Antibody variants against the thiamine biosynthesis protein ThiS

Our target is ThiS from Bacteroidota, a small sulfur carrier in thiamine biosynthesis. The site we are looking at takes in a short helix, the loop that follows it, and the neighboring strands and turns. The binder is an antibody Fv, made of a heavy and a light variable domain.

Here is the target: MEVLVNNKLYAVQQGITIAALLQFIQLSAQKGIAIAVNNQVVPKNNWDQQPLQHADSITIIRATQGG

And here is the starting antibody: VH: QVQLQQSGPRLVRPSQTLSLTCAISGDSITSTKVQWSWIRQSPSRGLEWLGRTVYNGYWMNDYAVSVKSRITVNPDTSRNQFTLQLNSVTPEDTALYYCARLRVASYSDPNSFEYWGQGTLVTVSS VL: QSALTQPASVSGSPGQSITISCTGTSSDVGEWHYVSWYQQHPDKAPKVLLYEVSKRPSGVSSRFSGSKSGNTASLTISGLQAEDQADYHCSSLDIQLGLVFGGGTKLTVL

Co-folded model of the target and the binder:
């Protein structure tokens, strides 16, 4: 299946979780981020459990980045 | 002990497909916590990451935006190798191409060994 | 323009210490804790010296050390030797661009 992360397309396993996706894109250790799926914020406690679906749009929001 | 051996043509005509192969010895292409990457180097752009394939029970790919419409990186488990296919090449694609086994940074693997192929200079010219 | 800026060249004498900088030119450039440094001799593939800013792989001399402050990472080479003459590249991860390299620094040992 395919998902969109900040306008970049990724081909991933069907049913991948938010946590596993972040590990694959090499961002799992980054602090101060929030995740929205289809414009709805997903609390960090749910990242390990929430499966993604084909064509989901994921937005990564960096609270600690400058500018 | 891990070695990456590259092969493929050194001259490709514009509009054709550039195809390179990276054969792996001393490791398995299905090794986890690593990525199998293609990087190229040119005087005008320096080192440029092109894409990767990663195995974690299934294959996932990640490509640089600059080449995403033209690139495919394919694993071949039966031959223990992976390939680069870059379509519709122009003289701007002339470069020294490397395959590499890199770490997946997010796993925080204390084994940081990287292995690079010997490099293949590919010229795109009529 | 490159997202990571390095000086084009640096020089030093045997036994001295030198430092090479790598500066992000955008607030959206990568995670700075994933900074790596590579050494490249002529006609050779790059070889990783440091990863995660300051961690050394097995077999890399303790003469190579790394640090960061703000958006600038630094590679320091102490006890400079003739064989340290090479090109040095920094890299980082960017959420949009993936793996990004600096323009490289040529080190000359006089």
């Amino acid at each position: 299946m395919e998902v969109l992360v900040n306008n970049k397309l990724y081909a991933v396993q069907q049913g991948i979780t938010i946590a596993a996706l972040l590990q694959f894109i090499q961002l799992s250790a980054q602090k101060g981020i929030a995740i929205a799926v289809n414009n709805q914020v997903v609390p960090k406690n749910n990242w390990d459990q929430q499966p993604l679906q084909h064509a989901d749009s994921i937005t990564i929001i960096r609270a600690t980045q400058g500018g | 002990q891990v070695q990456l051996q590259q092969s493929g043509p050194r001259l490709v005509r514009p509009s054709q497909t550039l195809s390179l192969t990276c054969a792996i010895s001393g490791d398995s292409i299905t090794s986890t916590k690593v990525q199998w990457s293609w990087i190229r180097q040119s005087p005008s752009r320096g080192l440029e990451w092109l894409g990767r394939t990663v195995y974690n029970g299934y294959w996932m790919n990640d490509y640089a935006v600059s080449v995403k419409s033209r690139i495919t990186v394919n694993p071949d488990t039966s031959r223990n190798q992976f390939t680069l296919q870059l379509n519709s090449v122009t003289p701007e694609d002339t470069a020294l191409y490397y395959c590499a086994r890199l770490r997946v940074a997010s796993y925080s693997d204390p084994n940081s060994f990287e292995y690079w192929g010997q490099g293949t200079l590919v010229t795109v010219s009529s | 323009q490159s997202a990571l800026t390095q000086p084009a060249s640096v020089s030093g004498s045997p036994g001295q210490s030198i430092t090479i900088s790598c500066t992000g030119t955008s607030s959206d450039v990568g995670e700075w804790h994933y900074v790596s440094w590579y050494q490249q001799h002529p006609d050779k593939a790059p070889k990783v010296l440091l990863y995660e800013v300051s961690k050394r792989p097995s077999g890399v001399s303790s003469r190579f050390s790394g640090s960061k402050s703000g958006n600038t990472a630094s590679l320091t080479i102490s006890g400079l030797q003739a064989e340290d003459q090479a090109d040095y590249h920094c890299s980082s991860l960017d959420i949009q661009l993936g793996l990004v390299f600096g323009g490289g620094t040529k080190l000359t040992v006089l």

Every structure we discuss is a computed model, and every outcome is a prediction rather than a measurement. Antibody residues carry H: for the heavy chain or L: for the light chain, and target residues carry no prefix. Numbering runs sequentially along each chain and follows no antibody scheme.

At the start, CDR-H2 lies against Phe24 on the helix and against nearby Val12 and Gln13. CDR-H3 meets Gln23 and Gln26, while CDR-L3 reaches Asn6, Gln26 and Leu27. Each variant makes one change to the current lead, the best design so far, and is compared with it.

1. When H:V104L is applied, contact with the target should strengthen. This CDR-H3 position rests against Gln26, in the loop after the helix, whether it holds valine or leucine. Leucine reaches farther and may fit the glutamine more snugly, but it finds no new partner, and H:Arg52 stops packing against Phe24, so the contacts leave the gain largely unexplained. This variant becomes the current lead.

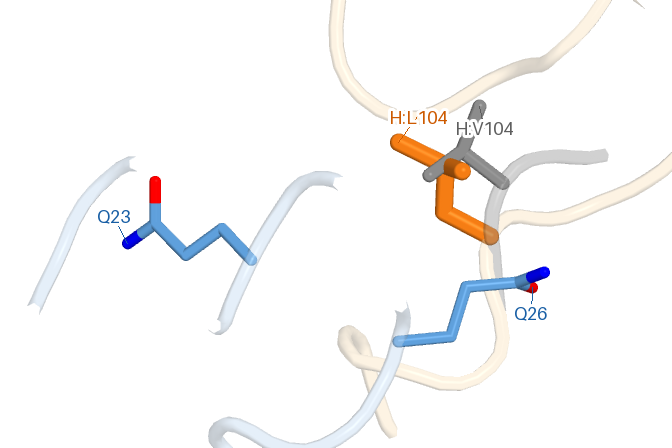
H:V104L is shown beside Gln23 and Gln26, with the old side chain in gray, the new one in orange and the target residues in blue. Dashes in these pictures mark polar contacts in a single prediction; only those that persist from model to model count as bonds in the text.

2. H:S106L, applied to this binder, yields a far looser predicted binder. In the current lead, this CDR-H3 serine hydrogen-bonds to the backbone of Gln23 and nestles against Gln23 and Gln26. With leucine, the antibody cannot be placed reliably on the target. Leucine has no hydroxyl to make that bond, and it is probably too bulky for so close an approach. We keep the serine.

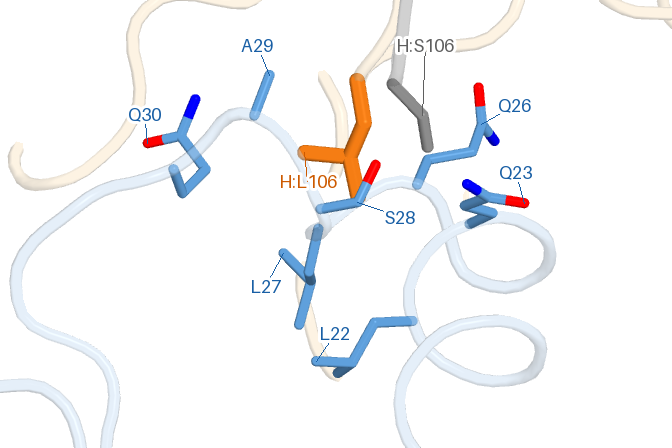
H:S106L is shown with Gln23, Gln26, Ser28 and their neighbors.

3. Owing to H:M60S, the complex is predicted to weaken greatly. H:Met60, in CDR-H2, lies across a hydrophobic patch formed by Val12, Ile16 and Phe24. The serine variant gives no trustworthy model of the complex, but we can infer that a short polar side chain would leave this patch poorly covered. The methionine stays.

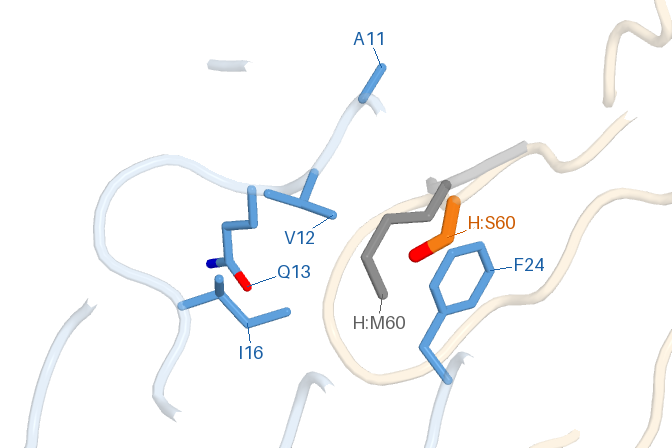
H:M60S is shown near Val12, Ile16 and Phe24.

4. The binder with H:Y58E is a weaker predicted hit than the current lead. H:Tyr58, also in CDR-H2, leans on Val12 and Gln13, and where the glutamate would sit is uncertain. Trading a broad ring for a charged group that prefers water plausibly costs packing surface. We set the change aside.

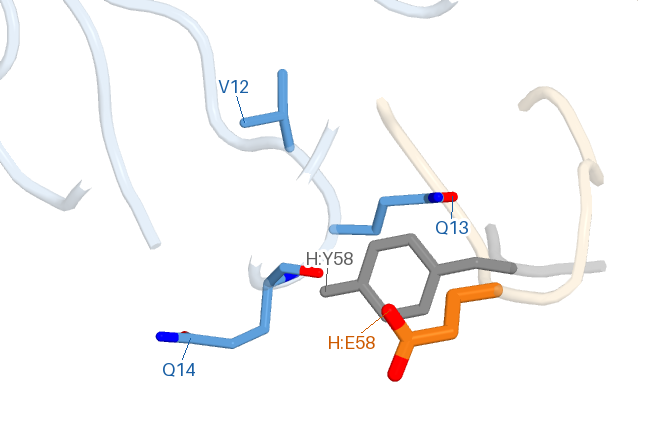
H:Y58E appears alongside Val12, Gln13 and Gln14.

5. What is modeled in this case is H:R52W, and it appears to impair binding severely. This CDR-H2 arginine hydrogen-bonds to the backbone of Phe24 and touches Gln26. Backbone carbonyls near the end of a helix are natural partners for a long, positively charged donor. Tryptophan leaves the binding arrangement unresolved, perhaps because its rigid rings cannot reach the same spot. We keep the arginine.

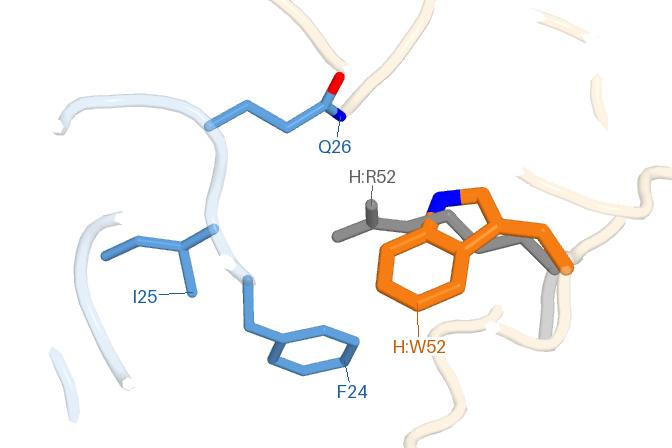
H:R52W is shown with Phe24, Ile25 and Gln26.

6. With L:I95L in place, the target is predicted to be engaged better than by the current lead. The isoleucine in CDR-L3 contacts Leu27 and Ile60, and the leucine retains only Ile60. Elsewhere, H:Arg52 regains its packing against Phe24, and L:Glu31 comes up against Arg62. The two side chains are the same size, so moving the branch point may let the surrounding interface settle more comfortably. We carry this change forward with H:V104L.

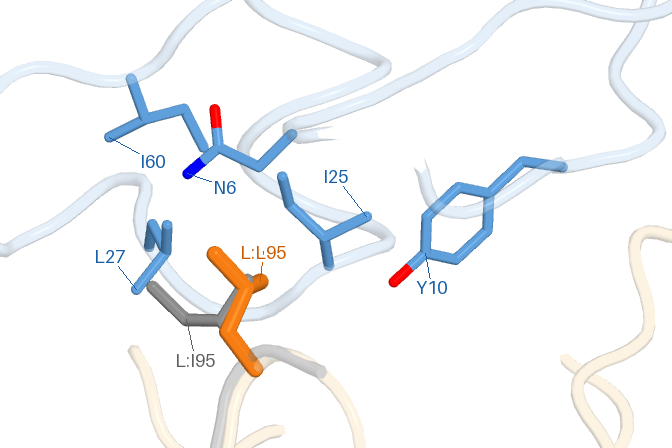
L:I95L is shown among Asn6, Tyr10, Leu27 and Ile60.

7. When H:Y58L is applied, contact with the target should weaken sharply. Leucine still touches Gln13, as the tyrosine does, but hydrogen bonds disappear elsewhere, between H:Ser106 and Ser28 and between L:Tyr34 and Gln30. Being hydrophobic is apparently not enough here, and the flat ring may help set how the whole antibody sits. The current lead stands.

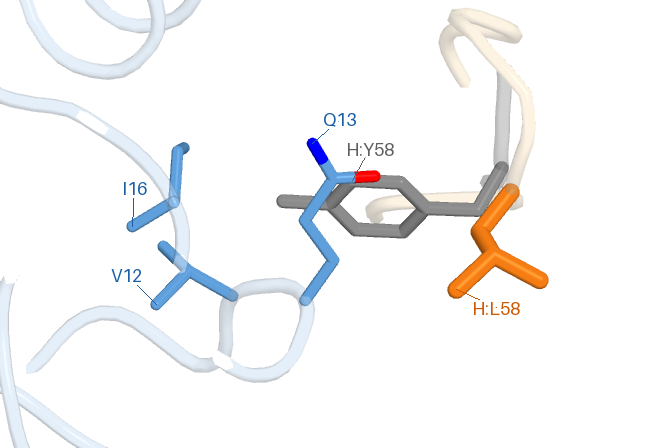
H:Y58L is shown next to Val12, Gln13 and Ile16.

8. H:Y58E, applied now to the lead that carries L:I95L, yields a much looser binder in the prediction. This time we can see the glutamate, and it keeps the contact with Gln13. H:Tyr107 gains packing against Gln23, while the hydrogen bonds from L:Glu31 to Arg62 and from L:Tyr34 to Gln30 are lost. Since glutamate and leucine both reach Gln13 and both fall short, the tyrosine's shape seems to matter more than simply touching that residue. We keep it.

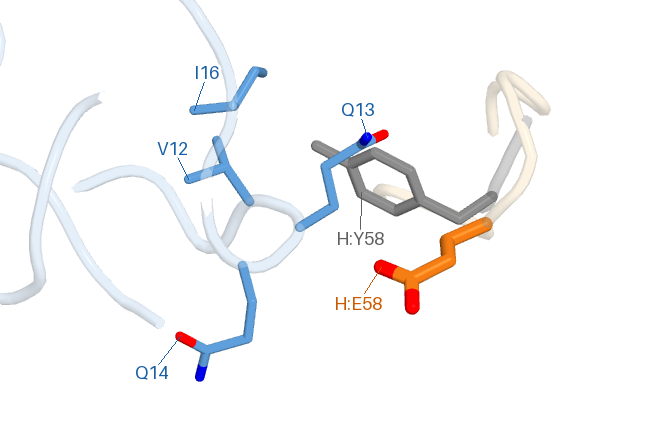
H:Y58E is shown with Val12, Gln13, Gln14 and Ile16.

9. Owing to L:W32R, the modeled complex weakens drastically. This CDR-L1 tryptophan spreads over Leu27, Gln30 and Arg62. The arginine variant has no dependable placement. It likely suffers both from losing the wide aromatic face and from bringing a positive charge up to the target's own Arg62. The tryptophan remains.

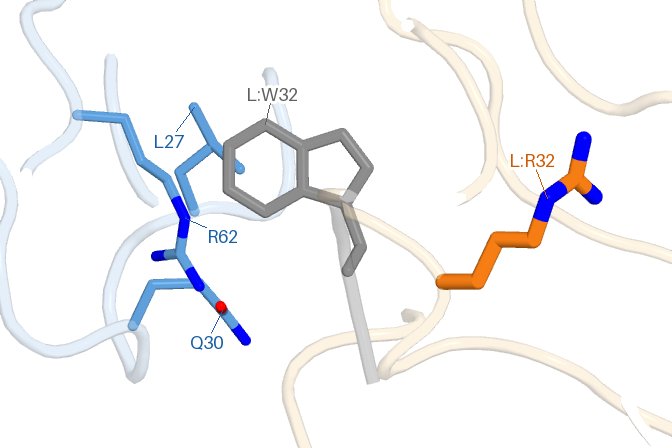
L:W32R appears with Leu27, Gln30 and Arg62.

10. The binder with H:N56G is a far weaker predicted hit than the current lead. This CDR-H2 asparagine only grazes Gln23, yet with glycine the complex cannot be modeled with confidence. So light a contact hardly explains so large a drop. One possibility is that glycine makes the loop too flexible to hold its neighbors in place against the target. We drop the change.

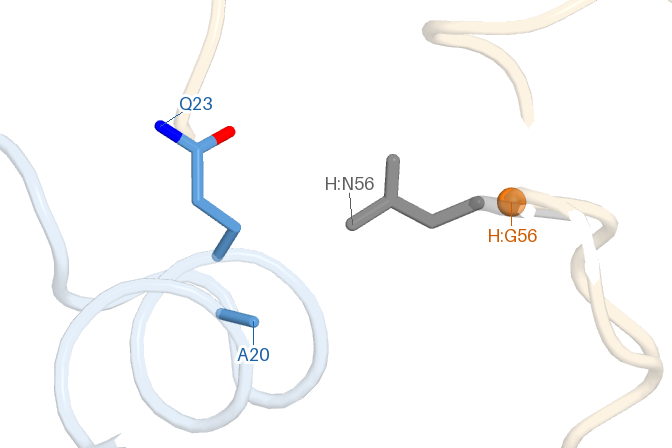
H:N56G is shown near Ala20 and Gln23.

11. Here we model H:M60V, and it appears to impair binding badly. The methionine spans Val12, Ile16 and Phe24, whereas the valine variant settles into no reliable arrangement. Unlike the serine we saw earlier, valine is hydrophobic, but it is short and branches close to the backbone. That suggests the patch calls for reach as well as a nonpolar surface. The lead is unchanged.

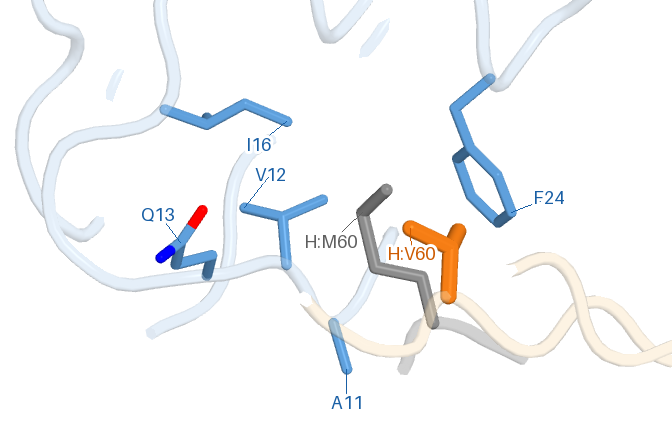
H:M60V is shown beside Val12, Ile16 and Phe24.

12. With H:V54I in place, the target is expected to be engaged far worse than by the current lead. This CDR-H2 valine sits directly against Phe24. Isoleucine adds just one carbon, yet the antibody's position becomes uncertain. The likeliest reading is that the space beside the ring is already full, so even a conservative change crowds it. We keep the valine.

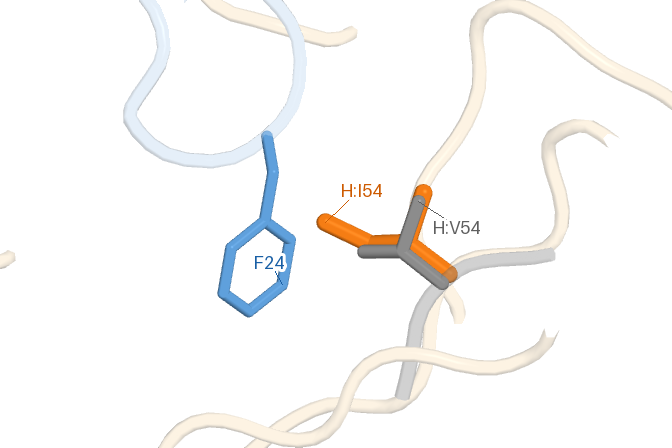
H:V54I is shown with Phe24.

13. When L:L93H is applied, contact with the target should weaken greatly. The histidine in CDR-L3 preserves the leucine's packing against Gln26 and even adds a hydrogen bond to the backbone of Ile25. However, H:Met60 loses Ile16, and the hydrogen bonds from L:Glu31 to Arg62 and from L:Tyr34 to Gln30 break. Accommodating a polar ring here may cost more than its new bond repays. The leucine stays.

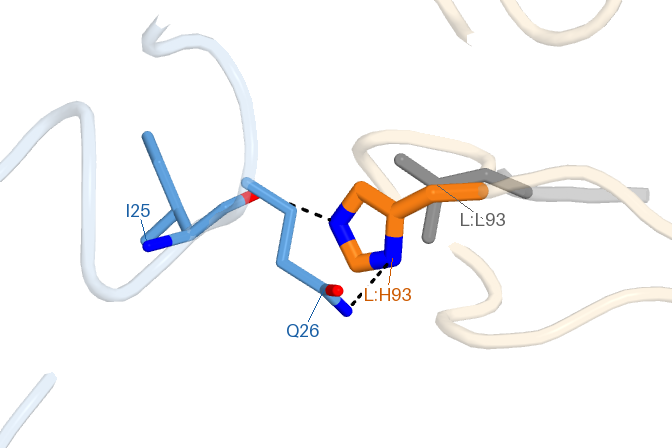
L:L93H is shown next to Ile25 and Gln26.

14. H:M60R, applied to this binder, yields a far looser predicted binder. No credible arrangement emerges to replace the methionine's contacts with Val12, Ile16 and Phe24. Arginine has the length that serine and valine lack, but it would presumably press a charge into a hydrophobic patch. Together, these variants suggest that the position needs a side chain both long and nonpolar, and we retain methionine.

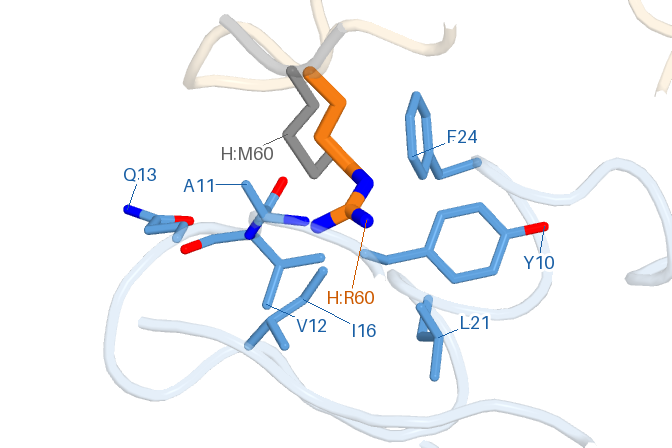
H:M60R is shown among Tyr10, Val12, Ile16, Leu21 and Phe24.

15. Owing to H:N56M, the complex is predicted to strengthen. Where the asparagine merely brushes Gln23, methionine lies against Ala20 and Phe24, one helical turn apart. In CDR-H3, H:Ser106 and H:Tyr107 gain packing against Gln23, and H:Ser106 adds a backbone hydrogen bond to Ser28. The benefit probably comes from covering more of the helix's nonpolar face, which neither asparagine nor glycine is suited to do. The bonds from L:Glu31 to Arg62 and from L:Tyr34 to Gln30 are lost here too, so their loss alone is unlikely to explain the earlier drops. This variant becomes the current lead.

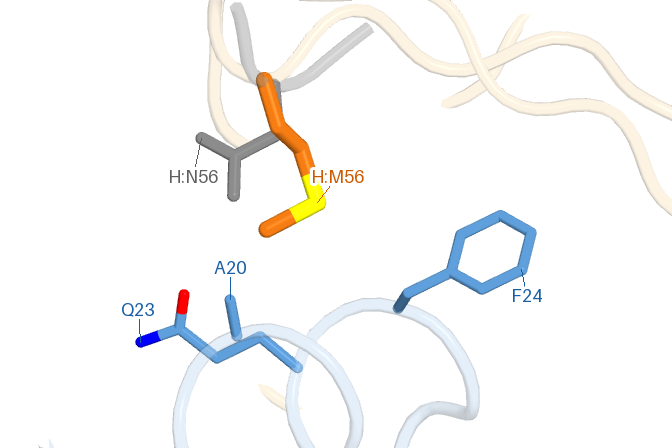
H:N56M is shown with Ala20, Gln23 and Phe24.

16. The binder with L:Q96D is predicted to be a hit comparable to the current lead. This CDR-L3 glutamine hydrogen-bonds to the backbone of Asn6 and, through its own backbone, to Lys8. Aspartate gives up those bonds and only skims Asn7 and Lys8, forming no salt bridge with the lysine. Perhaps water replaces the lost partners at little cost. With nothing gained, we keep the glutamine.

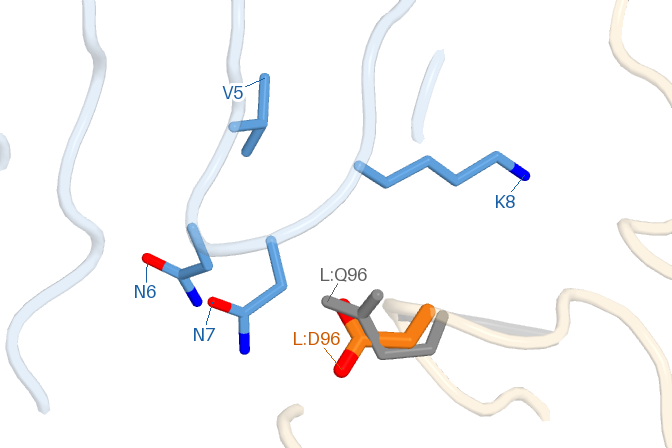
L:Q96D appears beside Asn6, Asn7 and Lys8.

17. What is modeled in this case is L:Q96S, and it appears to leave binding about the same. Serine also forfeits the glutamine's hydrogen bonds and scarcely reaches Lys8. The light chain recovers its bonds to Arg62 and Gln30, while H:Ser106 loses its bond to Ser28 and H:Tyr107 its packing against Gln23. These shifts may offset each other, and the position itself seems tolerant of small polar residues. The current lead stands.

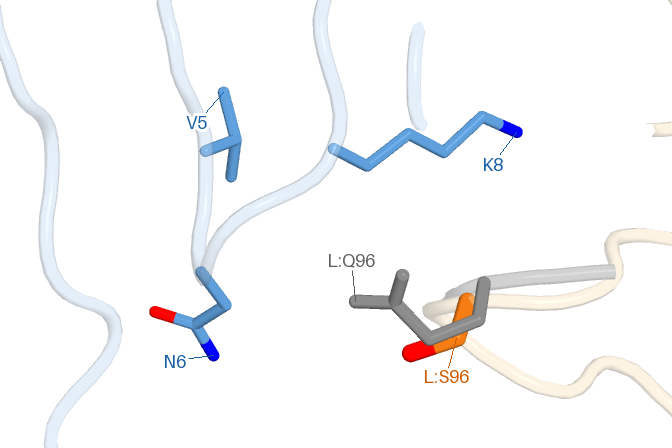
L:Q96S is shown with Val5, Asn6 and Lys8.

The best design overall therefore carries H:V104L/H:N56M/L:I95L. It is predicted to bind far better than the starting antibody, although confidence in its modeled interface is only moderate.

Here is its sequence: VH: QVQLQQSGPRLVRPSQTLSLTCAISGDSITSTKVQWSWIRQSPSRGLEWLGRTVYMGYWMNDYAVSVKSRITVNPDTSRNQFTLQLNSVTPEDTALYYCARLRLASYSDPNSFEYWGQGTLVTVSS VL: QSALTQPASVSGSPGQSITISCTGTSSDVGEWHYVSWYQQHPDKAPKVLLYEVSKRPSGVSSRFSGSKSGNTASLTISGLQAEDQADYHCSSLDLQLGLVFGGGTKLTVL

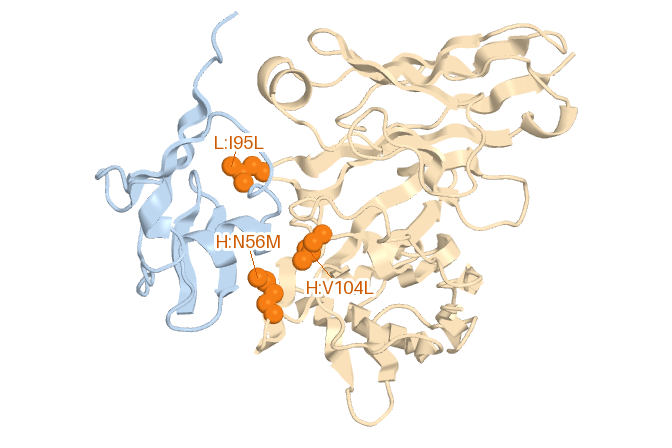
The whole final complex is shown with the target in pale blue, the antibody in pale orange and the side chains that differ from the start as orange spheres.

So what does this target want from a binder? The predictions favor closely fitted hydrophobic cover around Phe24. That means a compact valine at H:54, a long nonpolar methionine at H:60 that also reaches Val12 and Ile16, and another methionine at H:56 that extends the cover to Ala20. They favor leucines at H:104 and L:93 against Gln26, and at L:95 against Ile60. They also favor keeping the aromatic side chains, H:Tyr58 by Gln13 and L:Trp32 on the side toward Leu27 and Arg62.

Among the polar residues, the predictions favor H:Arg52 and the small H:Ser106, which hydrogen-bond to the helix backbone, while L:96 accepts glutamine, aspartate or serine about equally. What they advise us to avoid is extra bulk at H:52, H:54 or H:106, a short or charged residue at H:60, glycine at H:56, histidine at L:93, and the loss of the ring at H:58 or L:32.